A minibinder against biphenyl 2,3-dioxygenase

The starting design is a helical minibinder of 90 residues that lays its first two helices against a bacterial biphenyl 2,3-dioxygenase.

Target: MPHSDSTQSSSPIKKGHAYISHYGIRAQRYQEMLQWYRTVFCARVQHENEFLSFMTFDEEHHRLVIFEDPDTVDKPASAAGVDHIGYGFANFGDLVTTYERLKAEGISPFMPLNHRFTTSLYYHDPDGNEVELSVDNFPTKEECDAFVRSTQMNEIGKPPFGYIFDPDELARLYHQGESDERLARIGLPEAQ

Starting design: MEISDQWKLLQKFDLDELSDKARELLYQVLRELGRAELRLKRDGRPGESSEAAEKLLDELEAEIERIDQEQFRIIVRHFRELQRELRAAS

The two are predicted to dock like this:
Amino acid sequence: MPHSDSTQSSSPIKKGHAYISHYGIRAQRYQEMLQWYRTVFCARVQHENEFLSFMTFDEEHHRLVIFEDPDTVDKPASAAGVDHIGYGFANFGDLVTTYERLKAEGISPFMPLNHRFTTSLYYHDPDGNEVELSVDNFPTKEECDAFVRSTQMNEIGKPPFGYIFDPDELARLYHQGESDERLARIGLPEAQ
Amino acid sequence: MEISDQWKLLQKFDLDELSDKARELLYQVLRELGRAELRLKRDGRPGESSEAAEKLLDELEAEIERIDQEQFRIIVRHFRELQRELRAAS
């Protein structure tokens, strides 16, 4: 009798040797940029001088280097390059409490979008770079991976568009003790 | 004027009826208006982002003209007013 145990998973995820260790940002508004990233991410400064700052917010020795460069210009809307950088939060509570803390600091998202597999809040940093704060809408990375690989991705239209939601409503539902399943549906049509 | 509140207006409309191109343009308008507001607060001027938003609004309006739905004309008029306010504030 032939046996195959691989029918449960279409294929194992092949892991390469590389990972994202850090990135650099040239900052026109250096001091404002330093303060913004410290505020948003509660970042720790690993090394800093008048020309650059090395920051992290997890176990990596540095995730972000901000370089002073007052001669840079505003990025044109049509410029190629990095569109945005996304930062993942472990759960809805971490996202909601971060949103509330930032709102109290006068930092608000310009677009709250539910992409079906993530719930996201988009911010601009002081130099106008786009920063995405998000949480996965499924309880496991495997489930998110399966969604991303599926034809259901065609249902959210063209990236980065999704379903606009009210982040104050998300916060209210979270504080009321609603389930992650309910929170993950924020802004979606109620047709079911 | 708060760009961070404009998503509340958009929730009142069925954006799924927009073409993919129109939805992308609307998102770009919000991005550039957000940048223009940020620059106004920091520099006293909205910068090139206000002009970029105006061009995107022209493209969006041309795209939604083919849809012939009043709700989307209301959206364009609203964001044109915001763009003009940001430009005039400098």

On binder helix 1, Trp7, Leu10 and Gln11 gather around the target's Ile164–Pro167 stretch. Helix 2 crosses an exposed strand, with Tyr27 and Leu30 on target Met111, then presents Arg31, Arg35 and Arg39 to a surface bearing Asp74, Asp83, His124 and Glu130. All structures and outcomes here are computed, and none has been measured. Each mutant is made from, and compared with, the best design so far, called the reference.

1. R42K leaves the score about level. Binder Arg42, on helix 2, only grazes target Arg29, Glu32 and Pro126, whereas the lysine forms a salt bridge with Glu32. That pairing brings no clear benefit, and the starting design remains the reference.

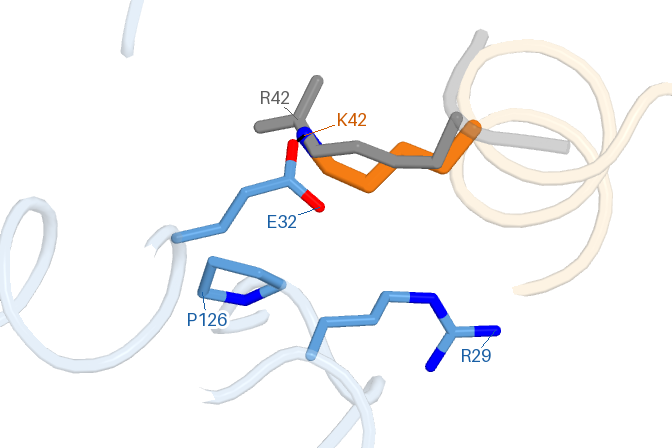
R42K near target Arg29, Glu32 and Pro126, with the old side chain gray, the new one orange and target residues blue. Each close-up shows one of several predicted models, with close polar atoms joined by dashes; only those that persist from model to model count as bonds in the text.

2. Y27F/L38Y/D43S is inferior by the score and cannot be placed reliably on the target. Phenylalanine lacks the hydroxyl that bonds binder Tyr27 to target Glu130, tyrosine adds bulk where Leu38 meets target Pro126, and serine removes a charge near target Arg29. The individual effects cannot be separated.

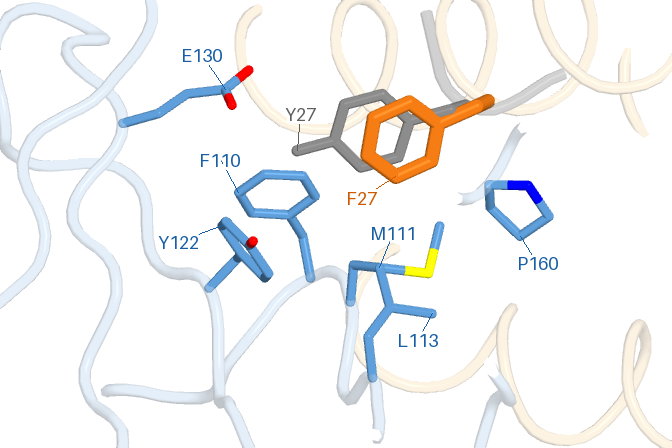
Y27F with target Met111, Leu113, Glu130 and Pro160.

3. R31G/R39W/D43Q is far inferior, again with no dependable binding mode. The binder gives up the salt bridges from Arg31 to target Asp83 and Glu130 and from Arg39 to target Asp74. Losing two cations over an acidic surface is a plausible cause, and glycine may also weaken the helix.

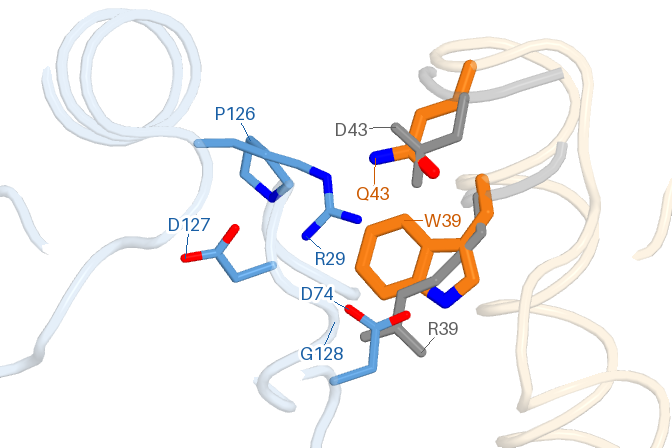
R39W and D43Q near target Arg29, Asp74 and Pro126.

4. With I3F/Q11G/D43N, the score hardly moves. Binder Phe3 is as peripheral as the isoleucine was. Gly11 loses the glutamine's hydrogen bond to the backbone of target Ile164, while Asn43 gains one to target Arg29. The binder shifts, exchanging some contacts for others, and the mutations are not kept.

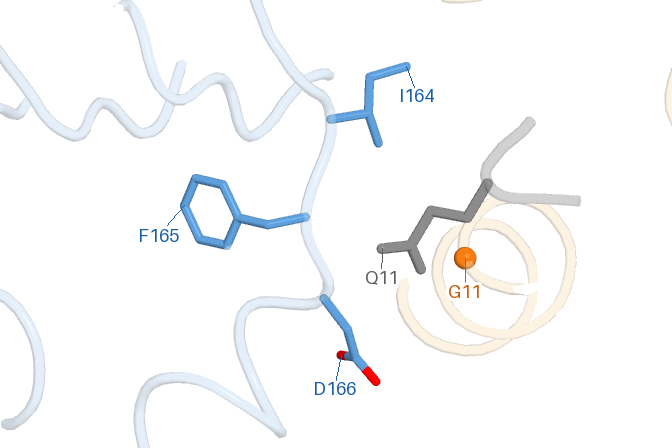
Q11G beside target Ile164, Phe165 and Asp166.

5. R31Y alone is far inferior by the score, and the docking becomes uncertain. This isolates binder Arg31, whose guanidinium engages both Asp83 and Glu130 of the target. A rigid, neutral ring cannot make either salt bridge, so I read this arginine as an anchor.

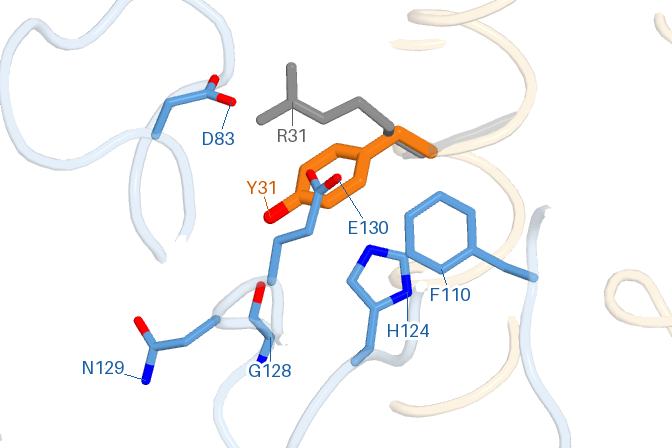
R31Y, laid onto the earlier design's pose, with target Asp83, His124 and Glu130.

6. R35E/L38I/D43K proves inferior, with no trustworthy model of the complex. Binder Arg35 lies against target His124 and bonds to the backbone of Gly128, and a glutamate there would bring negative charge near Glu130. Lys43 could likewise be repelled by target Arg29, while Ile38 alters the shape facing Pro126. Any of these may contribute.

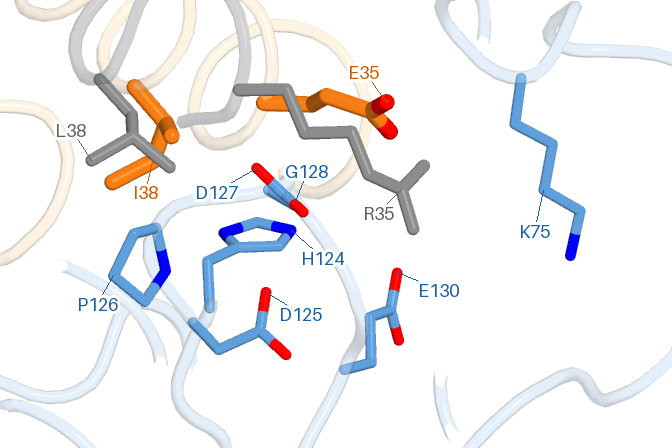
L38I and R35E near target His124, Pro126, Gly128 and Glu130.

7. W7Y/Q11A/E24M is superior by the score and becomes the reference. Binder Tyr7 keeps the tryptophan's contacts with target Pro112 and Pro167, and Ala11 still touches Phe165. On helix 2, Met24 reaches target Phe161, where the glutamate only brushed Lys158. Binder Lys8 now forms a salt bridge with target Asp168, and Tyr27 trades its bond to Glu130 for contact with Leu113. Smaller side chains may let helix 1 settle better, and methionine suits an aromatic neighbour, but the credit belongs to the set.

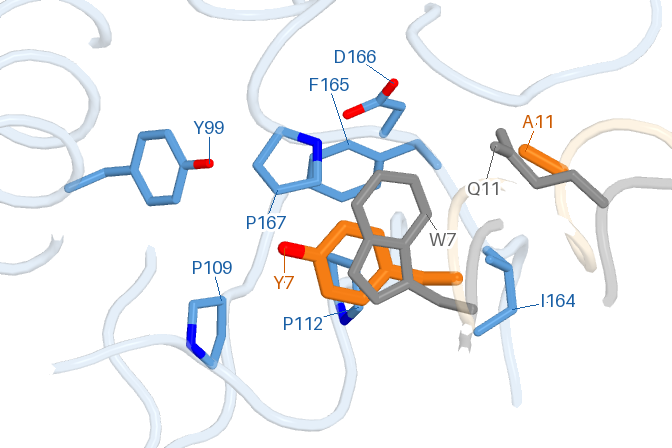
W7Y and Q11A with target Pro112, Ile164, Phe165 and Pro167.

8. L15Q makes the design far superior and is carried into the new reference. In the loop between the binder's first two helices, Leu15 simply rests against target Ile164. Glutamine keeps that contact, adds Tyr163 and hydrogen-bonds to the Ile164 backbone. New hydrogen bonds also run from binder Asp16 to target Tyr163 and from Tyr7 to the backbone of target Pro109. The amide probably satisfies an exposed backbone group that leucine cannot, helping its neighbours into register.

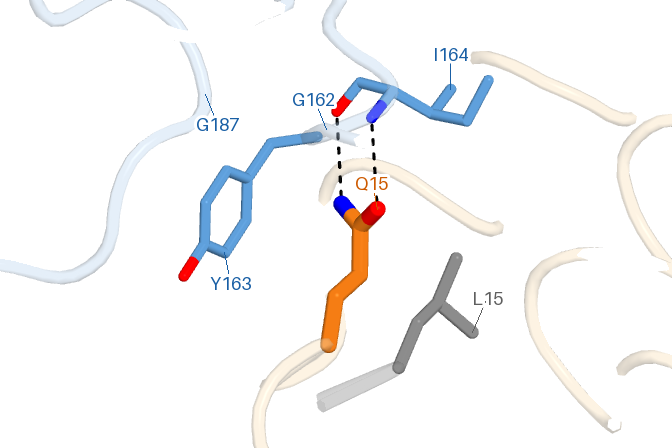
L15Q beside target Tyr163 and Ile164.

9. By the score, E32W/R35H/A52W is inferior. Binder Trp32 finds no lasting partner, though Trp52 on helix 3 reaches target Ala77. His35 stays against target His124 but lacks the salt bridge that Arg35 now makes with Glu130. Farther away, Tyr7 loses its hold on target Pro109, so the cost may be spread across the interface.

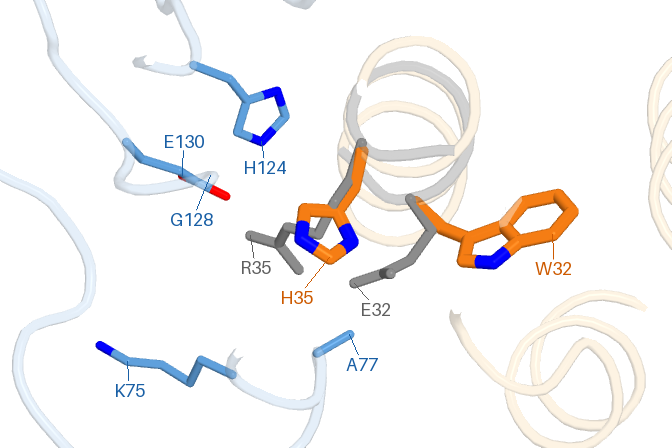
R35H and E32W near target Ala77, His124, Gly128 and Glu130.

10. E48D makes no real difference to the score. On binder helix 3, the glutamate skims target Pro76 and the aspartate skims Ala77. Shortening so marginal a side chain changes little, and the reference stands.

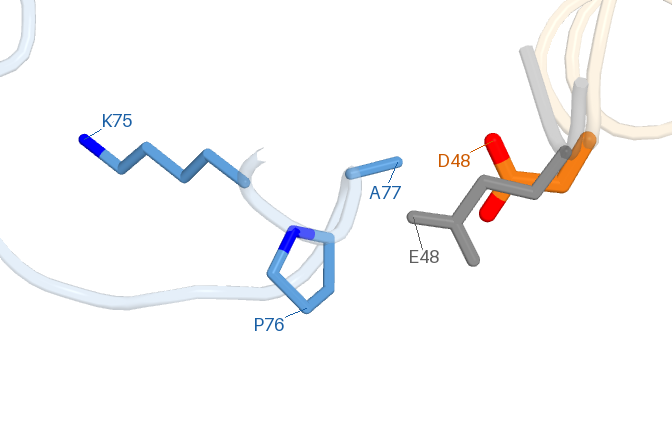
E48D near target Pro76 and Ala77.

11. D20A/Y27Q/E48D also comes out about even and is not adopted. Binder Ala20 drops the hydrogen bond to the backbone of target Gly157, and Asp48 has no stable contact. Gln27 loses the tyrosine's bond to the Gly162 backbone but still covers target Met111 and Leu113. In this combination, at least, the aromatic ring appears dispensable.

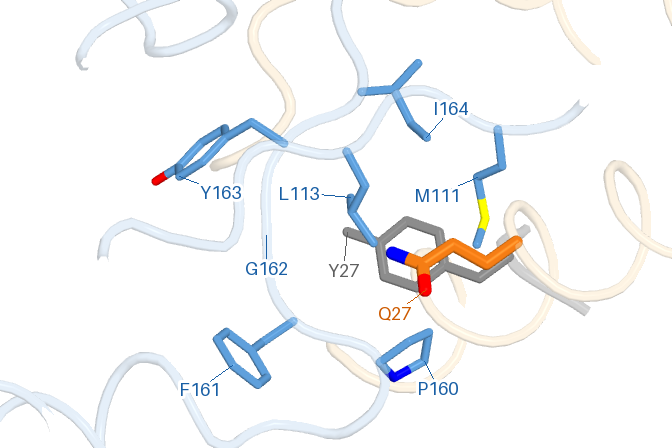
Y27Q with target Met111, Leu113, Gly162 and Ile164.

12. A11L/R35M/R42K is inferior to the reference. Binder Leu11 touches more of target Ile164–Asp166, but Tyr7 loses Pro109, perhaps because the added bulk displaces helix 1. Met35 cannot pair with target Glu130. Lys42 again finds target Glu32, at the expense of the bonds Arg42 makes in this reference to Asp74 and the Pro126 backbone. Which loss matters most is unresolved.

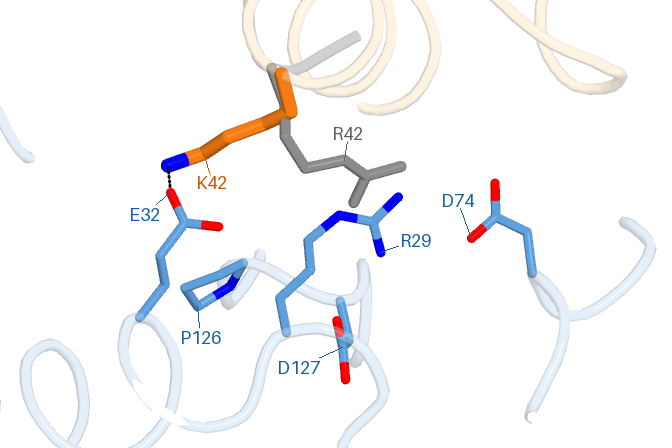
R42K with target Arg29, Glu32, Asp74 and Pro126.

13. The score is essentially unchanged by D20E, which is not kept. The longer side chain, at the start of binder helix 2, loses the bond to the backbone of target Gly157 and only brushes Lys158. Together with the alanine in mutant 11, this suggests that the bond adds little.

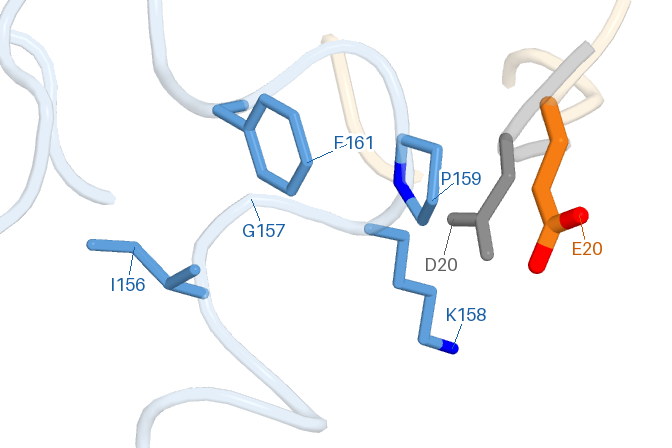
D20E near target Gly157 and Lys158.

14. R39F is on a par with the reference, which stays. Binder Phe39 lies against target Asp74 and Gly128 in place of the arginine's salt bridge to Asp74, and Arg35 loses its bridge to Glu130. New nonpolar contacts, including Met24 with target Pro159 and Pro160, may compensate. Neither bridge looks indispensable.

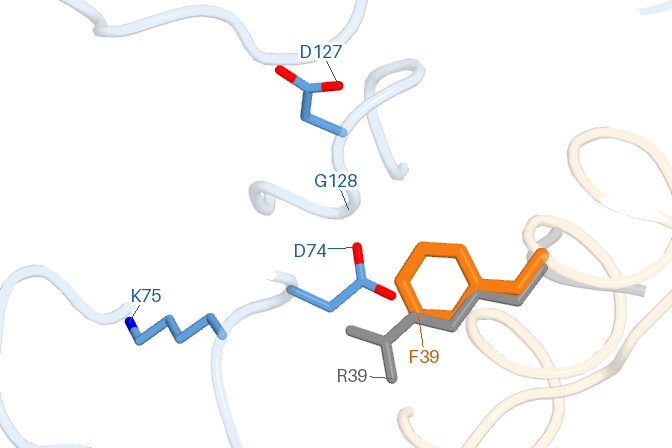
R39F beside target Asp74 and Gly128.

15. K8E is far inferior by the score. Binder Lys8 lies along target Asp166 and pairs with Asp168, whereas the glutamate loses that bridge and scarcely reaches Asp166. Repulsion from the two aspartates is the likely reason, and the nearby contacts of Ile3 with target Phe110 and Tyr7 with Pro109 go too.

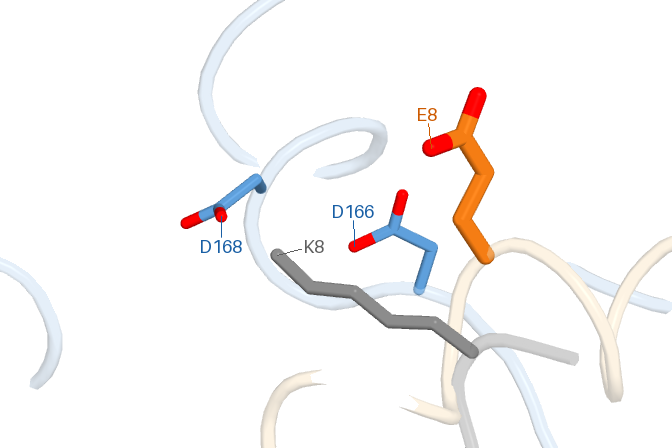
K8E facing target Asp166 and Asp168.

16. L10M/D16Q/M24Q ends up inferior. Binder Met10 preserves the contact with target Ile164. Gln16 touches target Tyr163 and Pro189 but loses the aspartate's hydrogen bond to Tyr163, and Gln24 no longer holds Phe161. Both losses fall along the same target loop and could explain the decline, though neither is isolated.

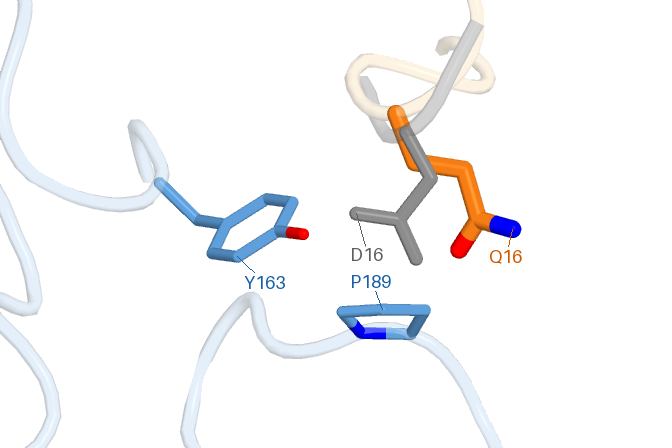
D16Q with target Tyr163 and Pro189.

The best design overall is mutant 8, carrying W7Y/Q11A/L15Q/E24M. It is far superior to the start by the score, and its interface is predicted with confidence.

Final design: MEISDQYKLLAKFDQDELSDKARMLLYQVLRELGRAELRLKRDGRPGESSEAAEKLLDELEAEIERIDQEQFRIIVRHFRELQRELRAAS

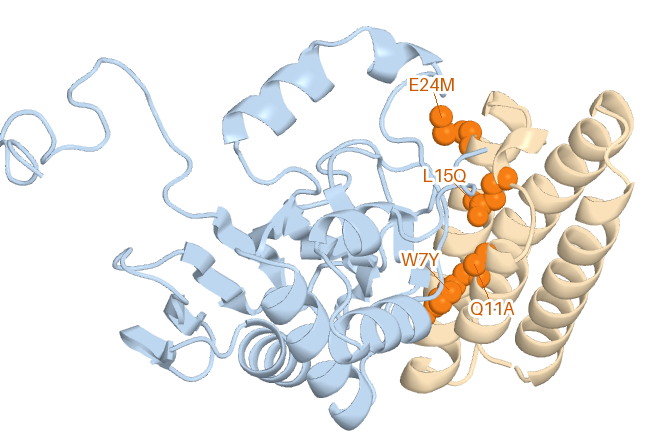
The final complex, with the target pale blue, the binder pale orange and side chains that differ from the start shown as orange spheres.

The predictions favor a binder that complements two acidic sites and follows the target's Phe161–Pro167 segment. The clearest requirements, each tested singly, are Arg31 against target Asp83 and Glu130, Lys8 against Asp166 and Asp168, and Gln15 bonding to the backbone of Ile164. Support is less direct for binder Tyr7 between the target's prolines, a small residue at 11, Asp16 at target Tyr163, methionine at 24 against Phe161, and arginine at 35, which is only replaced alongside other mutations. Binder Leu10 and Leu30 provide nonpolar cover for target Ile164 and Met111.

Binder positions 20, 39 and 48 tolerate the single substitutions tried, and an extra salt bridge at the rim need not improve predicted binding. The changes to avoid above all are an acid at binder position 8, loss of the arginine at 31, and a return to leucine at 15, where the target's backbone offers a hydrogen bond.